# Designing a nanobody against BcsD

The target was the cellulose biosynthesis protein BcsD from Asaia, or possibly one domain of it: MISPDFSLFIHSLATELELQAGAEESDALLFSIGKRVAARLPLPHCHTTASFELECNAILALIGWGRIALEYDPQKNILHLYINDHPQVGALGKPVGTWFASFYAGALTAWFAQTGETVTLRHVTAASGNGLAFAVDARD

The starting binder was a nanobody (VHH) of 116 residues: QVQLQESGGGLVQPGGSLRLSCAASGDISKFRVTGWYRQSPGKQRELVATILGRSLQYHVYSVKGRFTISRENAKNAWYLQMNSLKPEDTGVYYCHAIDLLGGSSWGQGTQVTVSS

Structure prediction before any mutation:
């Protein structure tokens, strides 16, 4: 008896979304899905980046969606957010492993908003190559 | 240009507490970063703690659990509560701010000395 493997379906869905809607609209959809997930799985009160990281990681562990790390760069005054062990969509085709970047941006933006912080997550190049990385830009 | 002035430094025994204050000459509600740095003798200035945006606190590992940064927009001020002080916390403490346009402001520093 074989459990369903959703990998091929998710890869096909991602490909079809990009072909029919283009990358911009596909990213907007993923962002909205991320916000919806964060609304369904709200954070407790977080006052520090350490508690934010801990509580986000507790939720991500519940759904098996990797883990985040926050690192502040005092020289550039940038809060970096790294995501490791995130799900990957197919190793051999589009979209490649970073397809979920907009989903994470949506979820994390909404989780930051639950702490009272309006932010923009700007996708940046991850040092490890397989991870996702964002610069966290405060707005307002 | 907003001016920053630290206060609350001094001499304290190990295990003691101090509360540093940073007073700003203008409205701090538009600062995206407000924080505290320190410079120990013979070392480079290093971050101690910062508030990102309105309230989200970041503390470096060496002070986590002992120091707490806080911010009062209504008073145009932010603070560093330092508990369980150790001799290695000795240094000149500077407040620092970054506005939304990236402009940086520094205070002149206040001395903290932790000694028997």

The site on the target combined helix residues, including Thr49 and Phe112, with the strand residues Tyr72, Asn77 and Leu79 and with loops carrying His47, Thr48, Pro74 and Glu117. The nanobody met it mostly through CDR2, the second of its three binding loops, with support from CDR1, CDR3 and the framework. Numbering runs sequentially along each chain and follows no antibody scheme.

All structures and outcomes here were predicted by a model, and none was measured in an experiment. A script chose the mutations, and each variant was built on and compared with the best design so far, called the reference.

Variant 1. Leu52→Ile and Gln57→Ala, both in CDR2, improved the modelled interface, and this variant became the reference. Ile52 lay against target Tyr72 and Leu79, as leucine had. Ala57 kept the contact with target Thr48 and the hydrogen bonds to His47 and Thr49, which joined backbone to backbone and so needed no long side chain. The unchanged contacts did not explain the gain, and neither mutation could be credited alone.

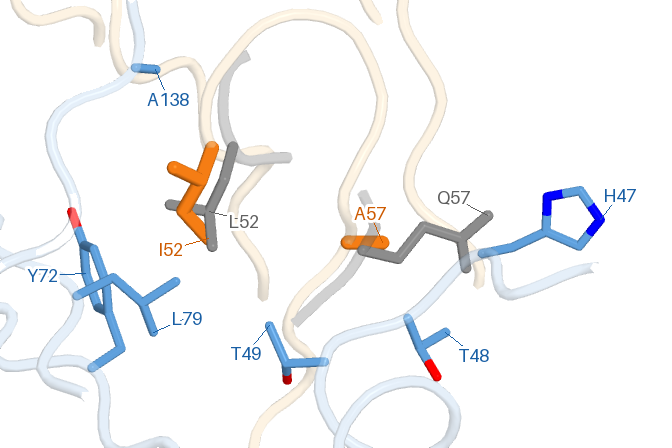
Leu52→Ile and Gln57→Ala, with old side chains in gray, new ones in orange and target residues, including His47, Thr48, Thr49, Tyr72 and Leu79, in blue. These views use one predicted model apiece and draw its polar contacts as dashes; the text counts only contacts that most of the models share.

Variant 2. With Val33→Thr in CDR1 and Arg54→Lys in CDR2, the modelled interface was about the same, so the reference stayed. Val33 had only grazed target Tyr72 and Asn77, whereas threonine settled against Tyr72. Lys54 kept the backbone hydrogen bond to target Glu117 and also reached Asp140. Meanwhile, binder Arg32 lost its hydrogen bond to the backbone of target Asn77, so gains and losses may have cancelled.

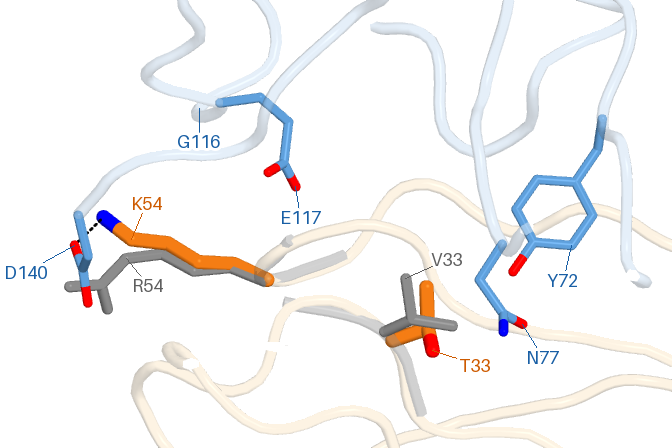
Val33→Thr and Arg54→Lys with target Tyr72, Asn77, Glu117 and Asp140.

Variant 3. Ser29→Glu in CDR1 came with Leu56→Phe in CDR2, and the modelled interface deteriorated. Ser29 had brushed target Asp140, while glutamate found no lasting partner. Leu56 had nestled among target Thr48, Thr49, Phe112 and Glu117. Phenylalanine added target His47 and Phe52 to these, but its backbone no longer bonded to Glu117, and binder Ile52 lost touch with target Leu79. The larger ring may have displaced the loop, although it was not tested alone.

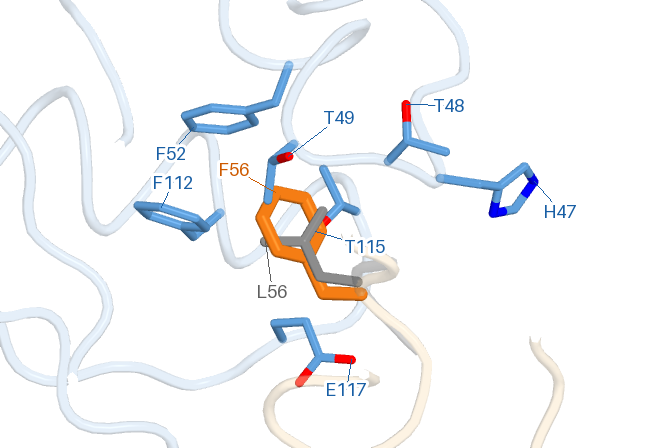
Leu56→Phe among target His47, Thr48, Thr49, Phe52, Phe112 and Glu117.

Variant 4. Under Thr50→Phe and Ala57→Gln, both in CDR2, the modelled interface deteriorated sharply. The nanobody could not be placed with confidence, so no new contacts could be read. In the reference, Thr50 had rested on target Tyr72, and Ala57 had paired with the target backbone. Because the starting design had accommodated Gln57, the likelier cause was Phe50, whose ring may have been too large for the space beside Tyr72.

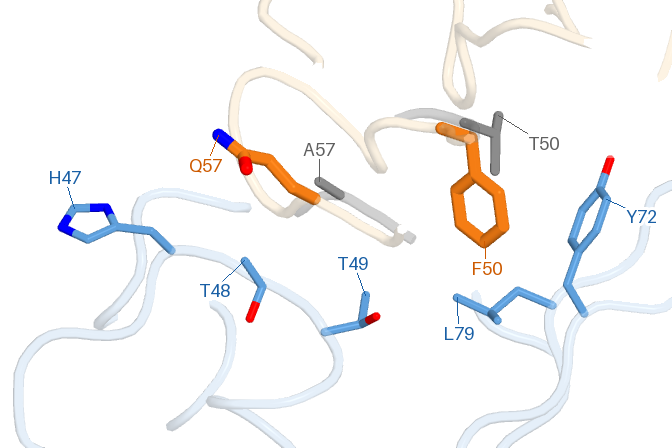
Thr50→Phe and Ala57→Gln with target His47, Thr48, Thr49, Tyr72 and Leu79.

Variant 5. The CDR2 mutations Ser55→Lys and Tyr58→Phe made the modelled interface deteriorate. Ser55 had bonded to target Glu117 through both backbone and side chain, and lysine, despite its complementary charge, kept only the backbone bond. Phe58 stayed against target Tyr72 but lost the tyrosine's contact with Thr49. Each mutation removed a hydroxyl group near a polar target residue, and either loss could have mattered.

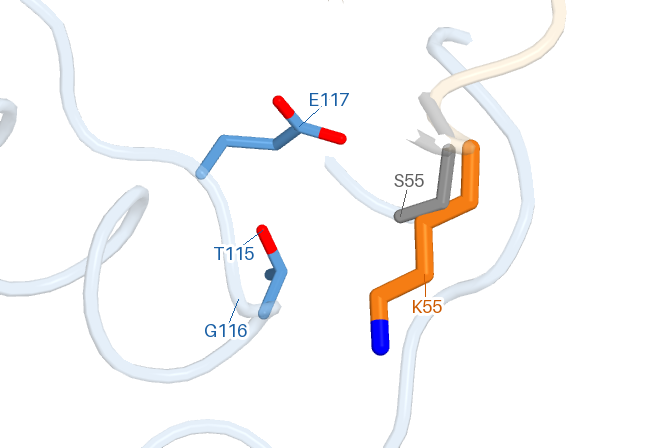
Ser55→Lys beside target Thr115, Gly116 and Glu117.

Variant 6. Ile52→Glu and Ser55→Gly were made together in CDR2. The modelled interface deteriorated greatly, and no reliable arrangement of the complex emerged. Glutamate would have put a charge where isoleucine had met target Tyr72 and Leu79, and burying a charge against nonpolar groups is usually costly. Glycine removed the hydroxyl that had bonded to target Glu117 and may also have loosened the loop.

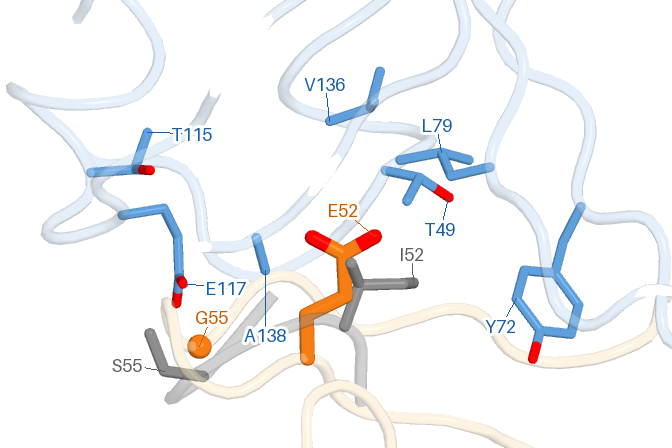
Ile52→Glu and Ser55→Gly, laid onto the reference pose, with target Tyr72, Leu79 and Glu117.

Variant 7. When Leu56→His was paired with Tyr58→Trp, the modelled interface deteriorated severely. The nanobody's position became uncertain, leaving only the old contacts as a guide. Histidine is more polar than leucine and may have suited the patch by target Phe112 poorly, while tryptophan may have been too broad for the tyrosine's place against target Thr49 and Tyr72.

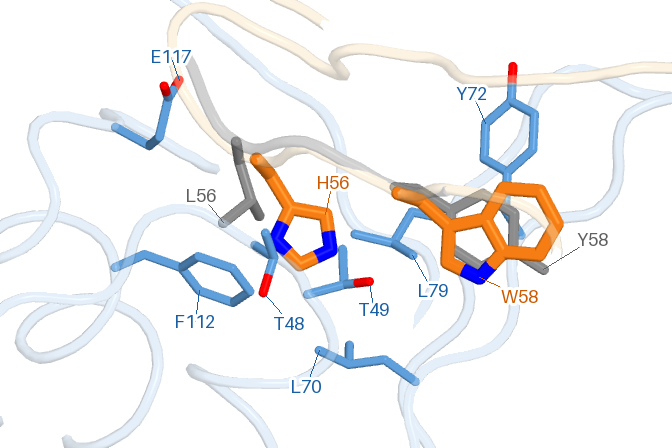
Leu56→His and Tyr58→Trp, superimposed on the reference pose, with target Thr48, Thr49, Tyr72, Phe112 and Glu117.

Variant 8. After the single mutation Gly102→Arg in CDR3, the modelled interface deteriorated. Neither residue made a persistent contact with the target, but binder Arg32 lost its hydrogen bond to the backbone of target Asn77. Replacing glycine restricts the shapes a loop can take, so the effect may have been indirect. The contacts did not show how it arose.

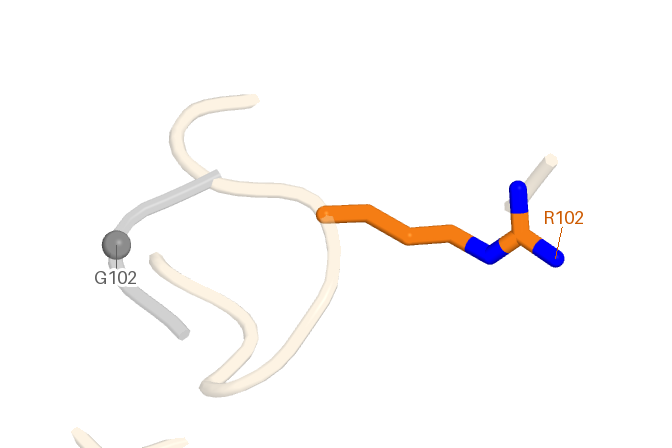
Gly102→Arg, with the old binder laid onto the new pose and no target residue near enough to draw.

Variant 9. Ala57→Ser with Tyr58→Gly brought a large deterioration in the modelled interface, and the model gave no trustworthy placement. Serine could in principle have made the same backbone bonds as alanine. Glycine, however, removed the whole ring that had covered target Thr49 and Tyr72, which seemed the more probable cause, though the two mutations were not separated.

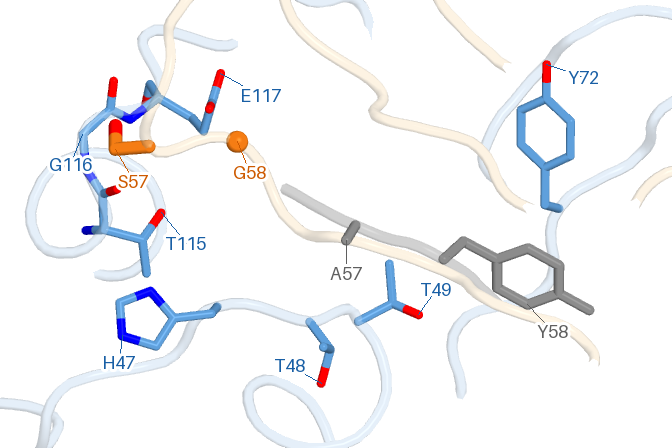
Ala57→Ser and Tyr58→Gly, laid onto the reference pose, with target His47, Thr48, Thr49 and Tyr72.

Variant 10. Leu56→Trp and Tyr58→Arg were combined, and the modelled interface deteriorated steeply. There was no dependable complex to inspect. Tryptophan may have overfilled the leucine's space by target Thr48, Thr49 and Phe112, and arginine put a long, charged chain in place of the ring beside target Tyr72. Either could have disrupted the fit of CDR2.

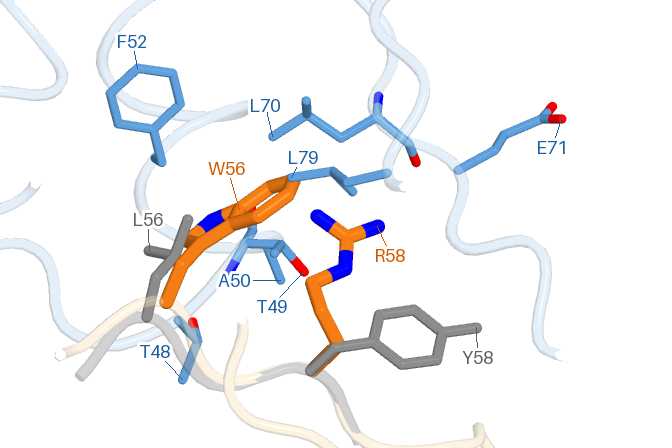
Leu56→Trp and Tyr58→Arg, superimposed on the reference pose, with target Thr48, Thr49, Phe52 and Leu79.

Variant 11. Tyr58→His, made alone, improved the modelled interface and was carried forward in the new reference. Histidine preserved the packing against target Thr49 and Tyr72 and added a hydrogen bond to Thr49. Elsewhere, binder Tyr37 regained its starting contact with target Pro74, while binder Arg32 lost its bond to the backbone of target Asn77. A compact ring with a well-placed polar atom probably suited this spot between a threonine and a tyrosine. Phenylalanine, tryptophan, glycine and arginine each lacked part of that combination.

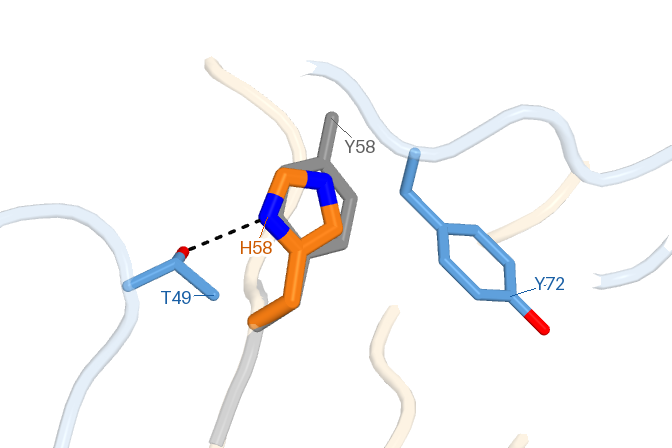
Tyr58→His beside target Thr49 and Tyr72.

Variant 12. With Ser55→Leu and Ala57→Val, the modelled interface deteriorated drastically, and the nanobody could not be located reliably on the target. Leucine had no way to replace the serine's side-chain bond to target Glu117. Valine branches close to the main chain and may have hindered the backbone pairing with target His47 and Thr49. Their shares of the loss were unknown.

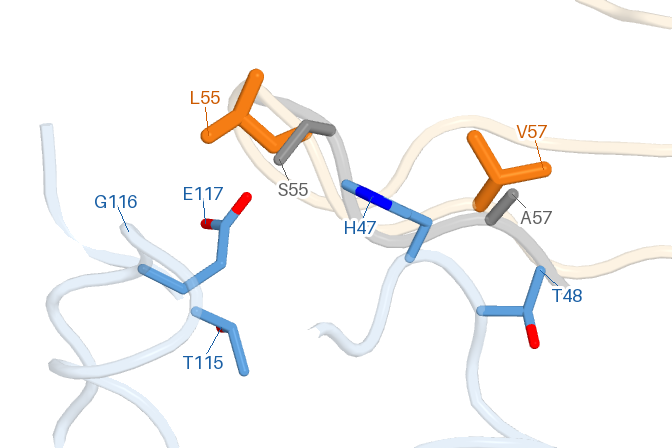
Ser55→Leu and Ala57→Val with target His47, Thr48, Thr115 and Glu117.

Variant 13. Ile98→Asn was joined by Gly102→Arg in CDR3. The modelled interface improved, and both mutations entered the reference. Asn98 lay against target Asn77, as isoleucine had, and Arg102 had no stable partner on the target. The new contacts came from binder Val33, which now pressed against target Tyr72 and Asn77, perhaps because the loops had resettled. Arg102 alone had been unfavorable in variant 8, which hinted at a role for Asn98, but the reference had since changed and Asn98 was never tested alone.

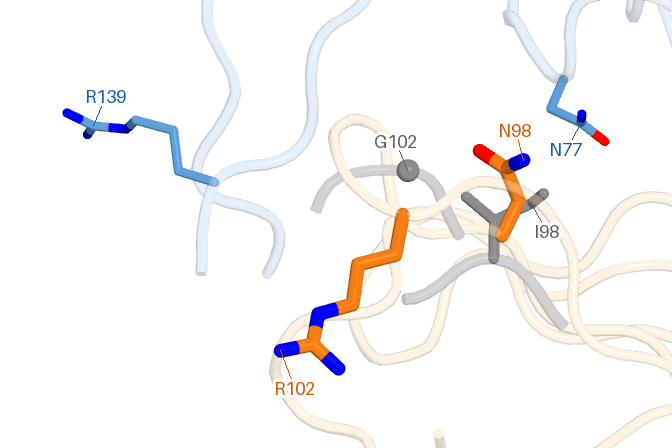
Ile98→Asn and Gly102→Arg with target Asn77 and Arg139.

Variant 14. Ser55→Arg in CDR2 left the modelled interface essentially level and was not kept. Arginine retained the backbone hydrogen bond to target Glu117 but lost the side-chain one, and no salt bridge replaced it. The serine hydroxyl therefore appeared dispensable in this setting, a caution against blaming its loss alone for variants 5, 6 and 12.

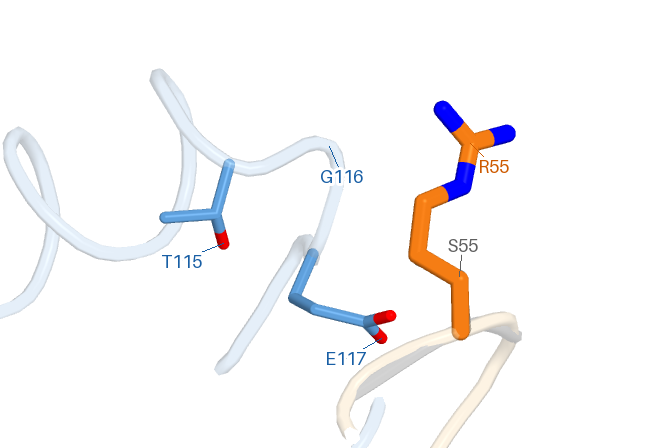
Ser55→Arg beside target Thr115, Gly116 and Glu117.

Variant 15. Following Leu100→Phe in CDR3, the modelled interface held roughly steady, and the reference was retained. Neither side chain engaged the target consistently. A salt bridge appeared between binder Arg54 and target Asp140 without any clear overall benefit.

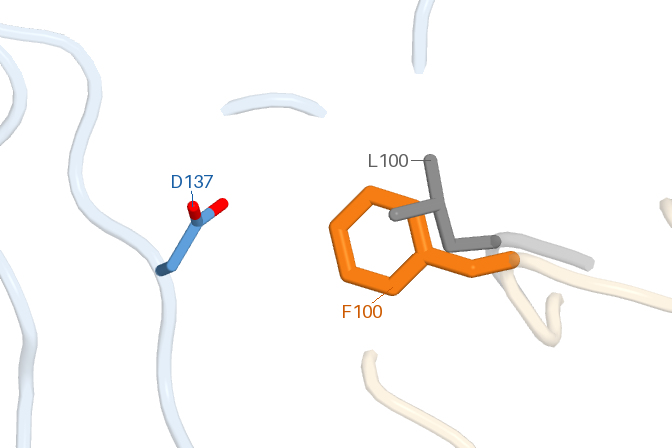
Leu100→Phe with target Asp137.

The best design was variant 13, which carried Leu52→Ile, Gln57→Ala, Tyr58→His, Ile98→Asn and Gly102→Arg. Its modelled interface was greatly improved over the start and was predicted with confidence.

Its sequence was: QVQLQESGGGLVQPGGSLRLSCAASGDISKFRVTGWYRQSPGKQRELVATIIGRSLAHHVYSVKGRFTISRENAKNAWYLQMNSLKPEDTGVYYCHANDLLRGSSWGQGTQVTVSS

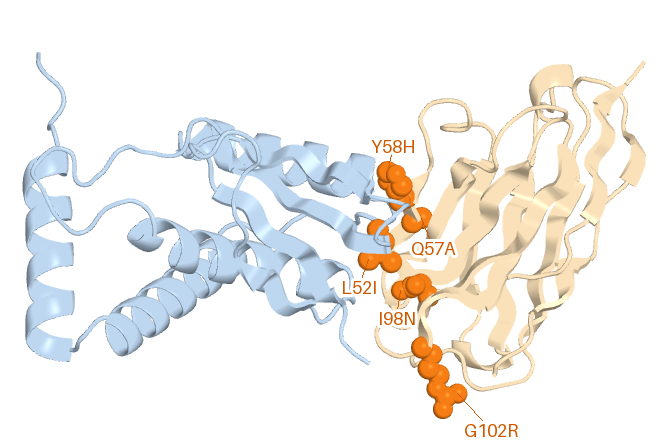
The whole final complex, with the target in pale blue, the binder in pale orange and side chains that differ from the start as orange spheres.

Against this target, the predictions favored a closely fitted CDR2. Binder Thr50 and Ile52 offered modest, uncharged side chains to target Tyr72, with Ile52 also reaching Leu79. Binder Leu56 supplied a medium-sized hydrophobic group by target Thr48, Thr49 and Phe112, and a small alanine sufficed at binder position 57, where the backbone paired with target His47 and Thr49. The backbone of binder residues 54 to 56 held target Glu117, with serine or arginine acceptable at 55. The clearest preference, isolated by a single mutation, was for histidine at binder position 58, where it both contacted target Tyr72 and bonded to Thr49.

Around that core, the favored design placed the hydrophobic or aromatic side chains of binder Val33, Tyr37 and Leu47 along target Tyr72, Pro74 and Asn77. Binder Asn98 also met Asn77, and binder Arg32 bonded to the backbone of target Lys76. The predictions disfavored variants with a bulky ring at binder position 50, a negative charge at 52, an aromatic ring at 56, a branched valine at 57, or glycine, arginine or tryptophan at 58. Each of those came with a second mutation, so they are provisional choices to avoid. Overall, the predictions favored preserving the backbone hydrogen bonds of CDR2 and matching side chains to the available space over adding bulk.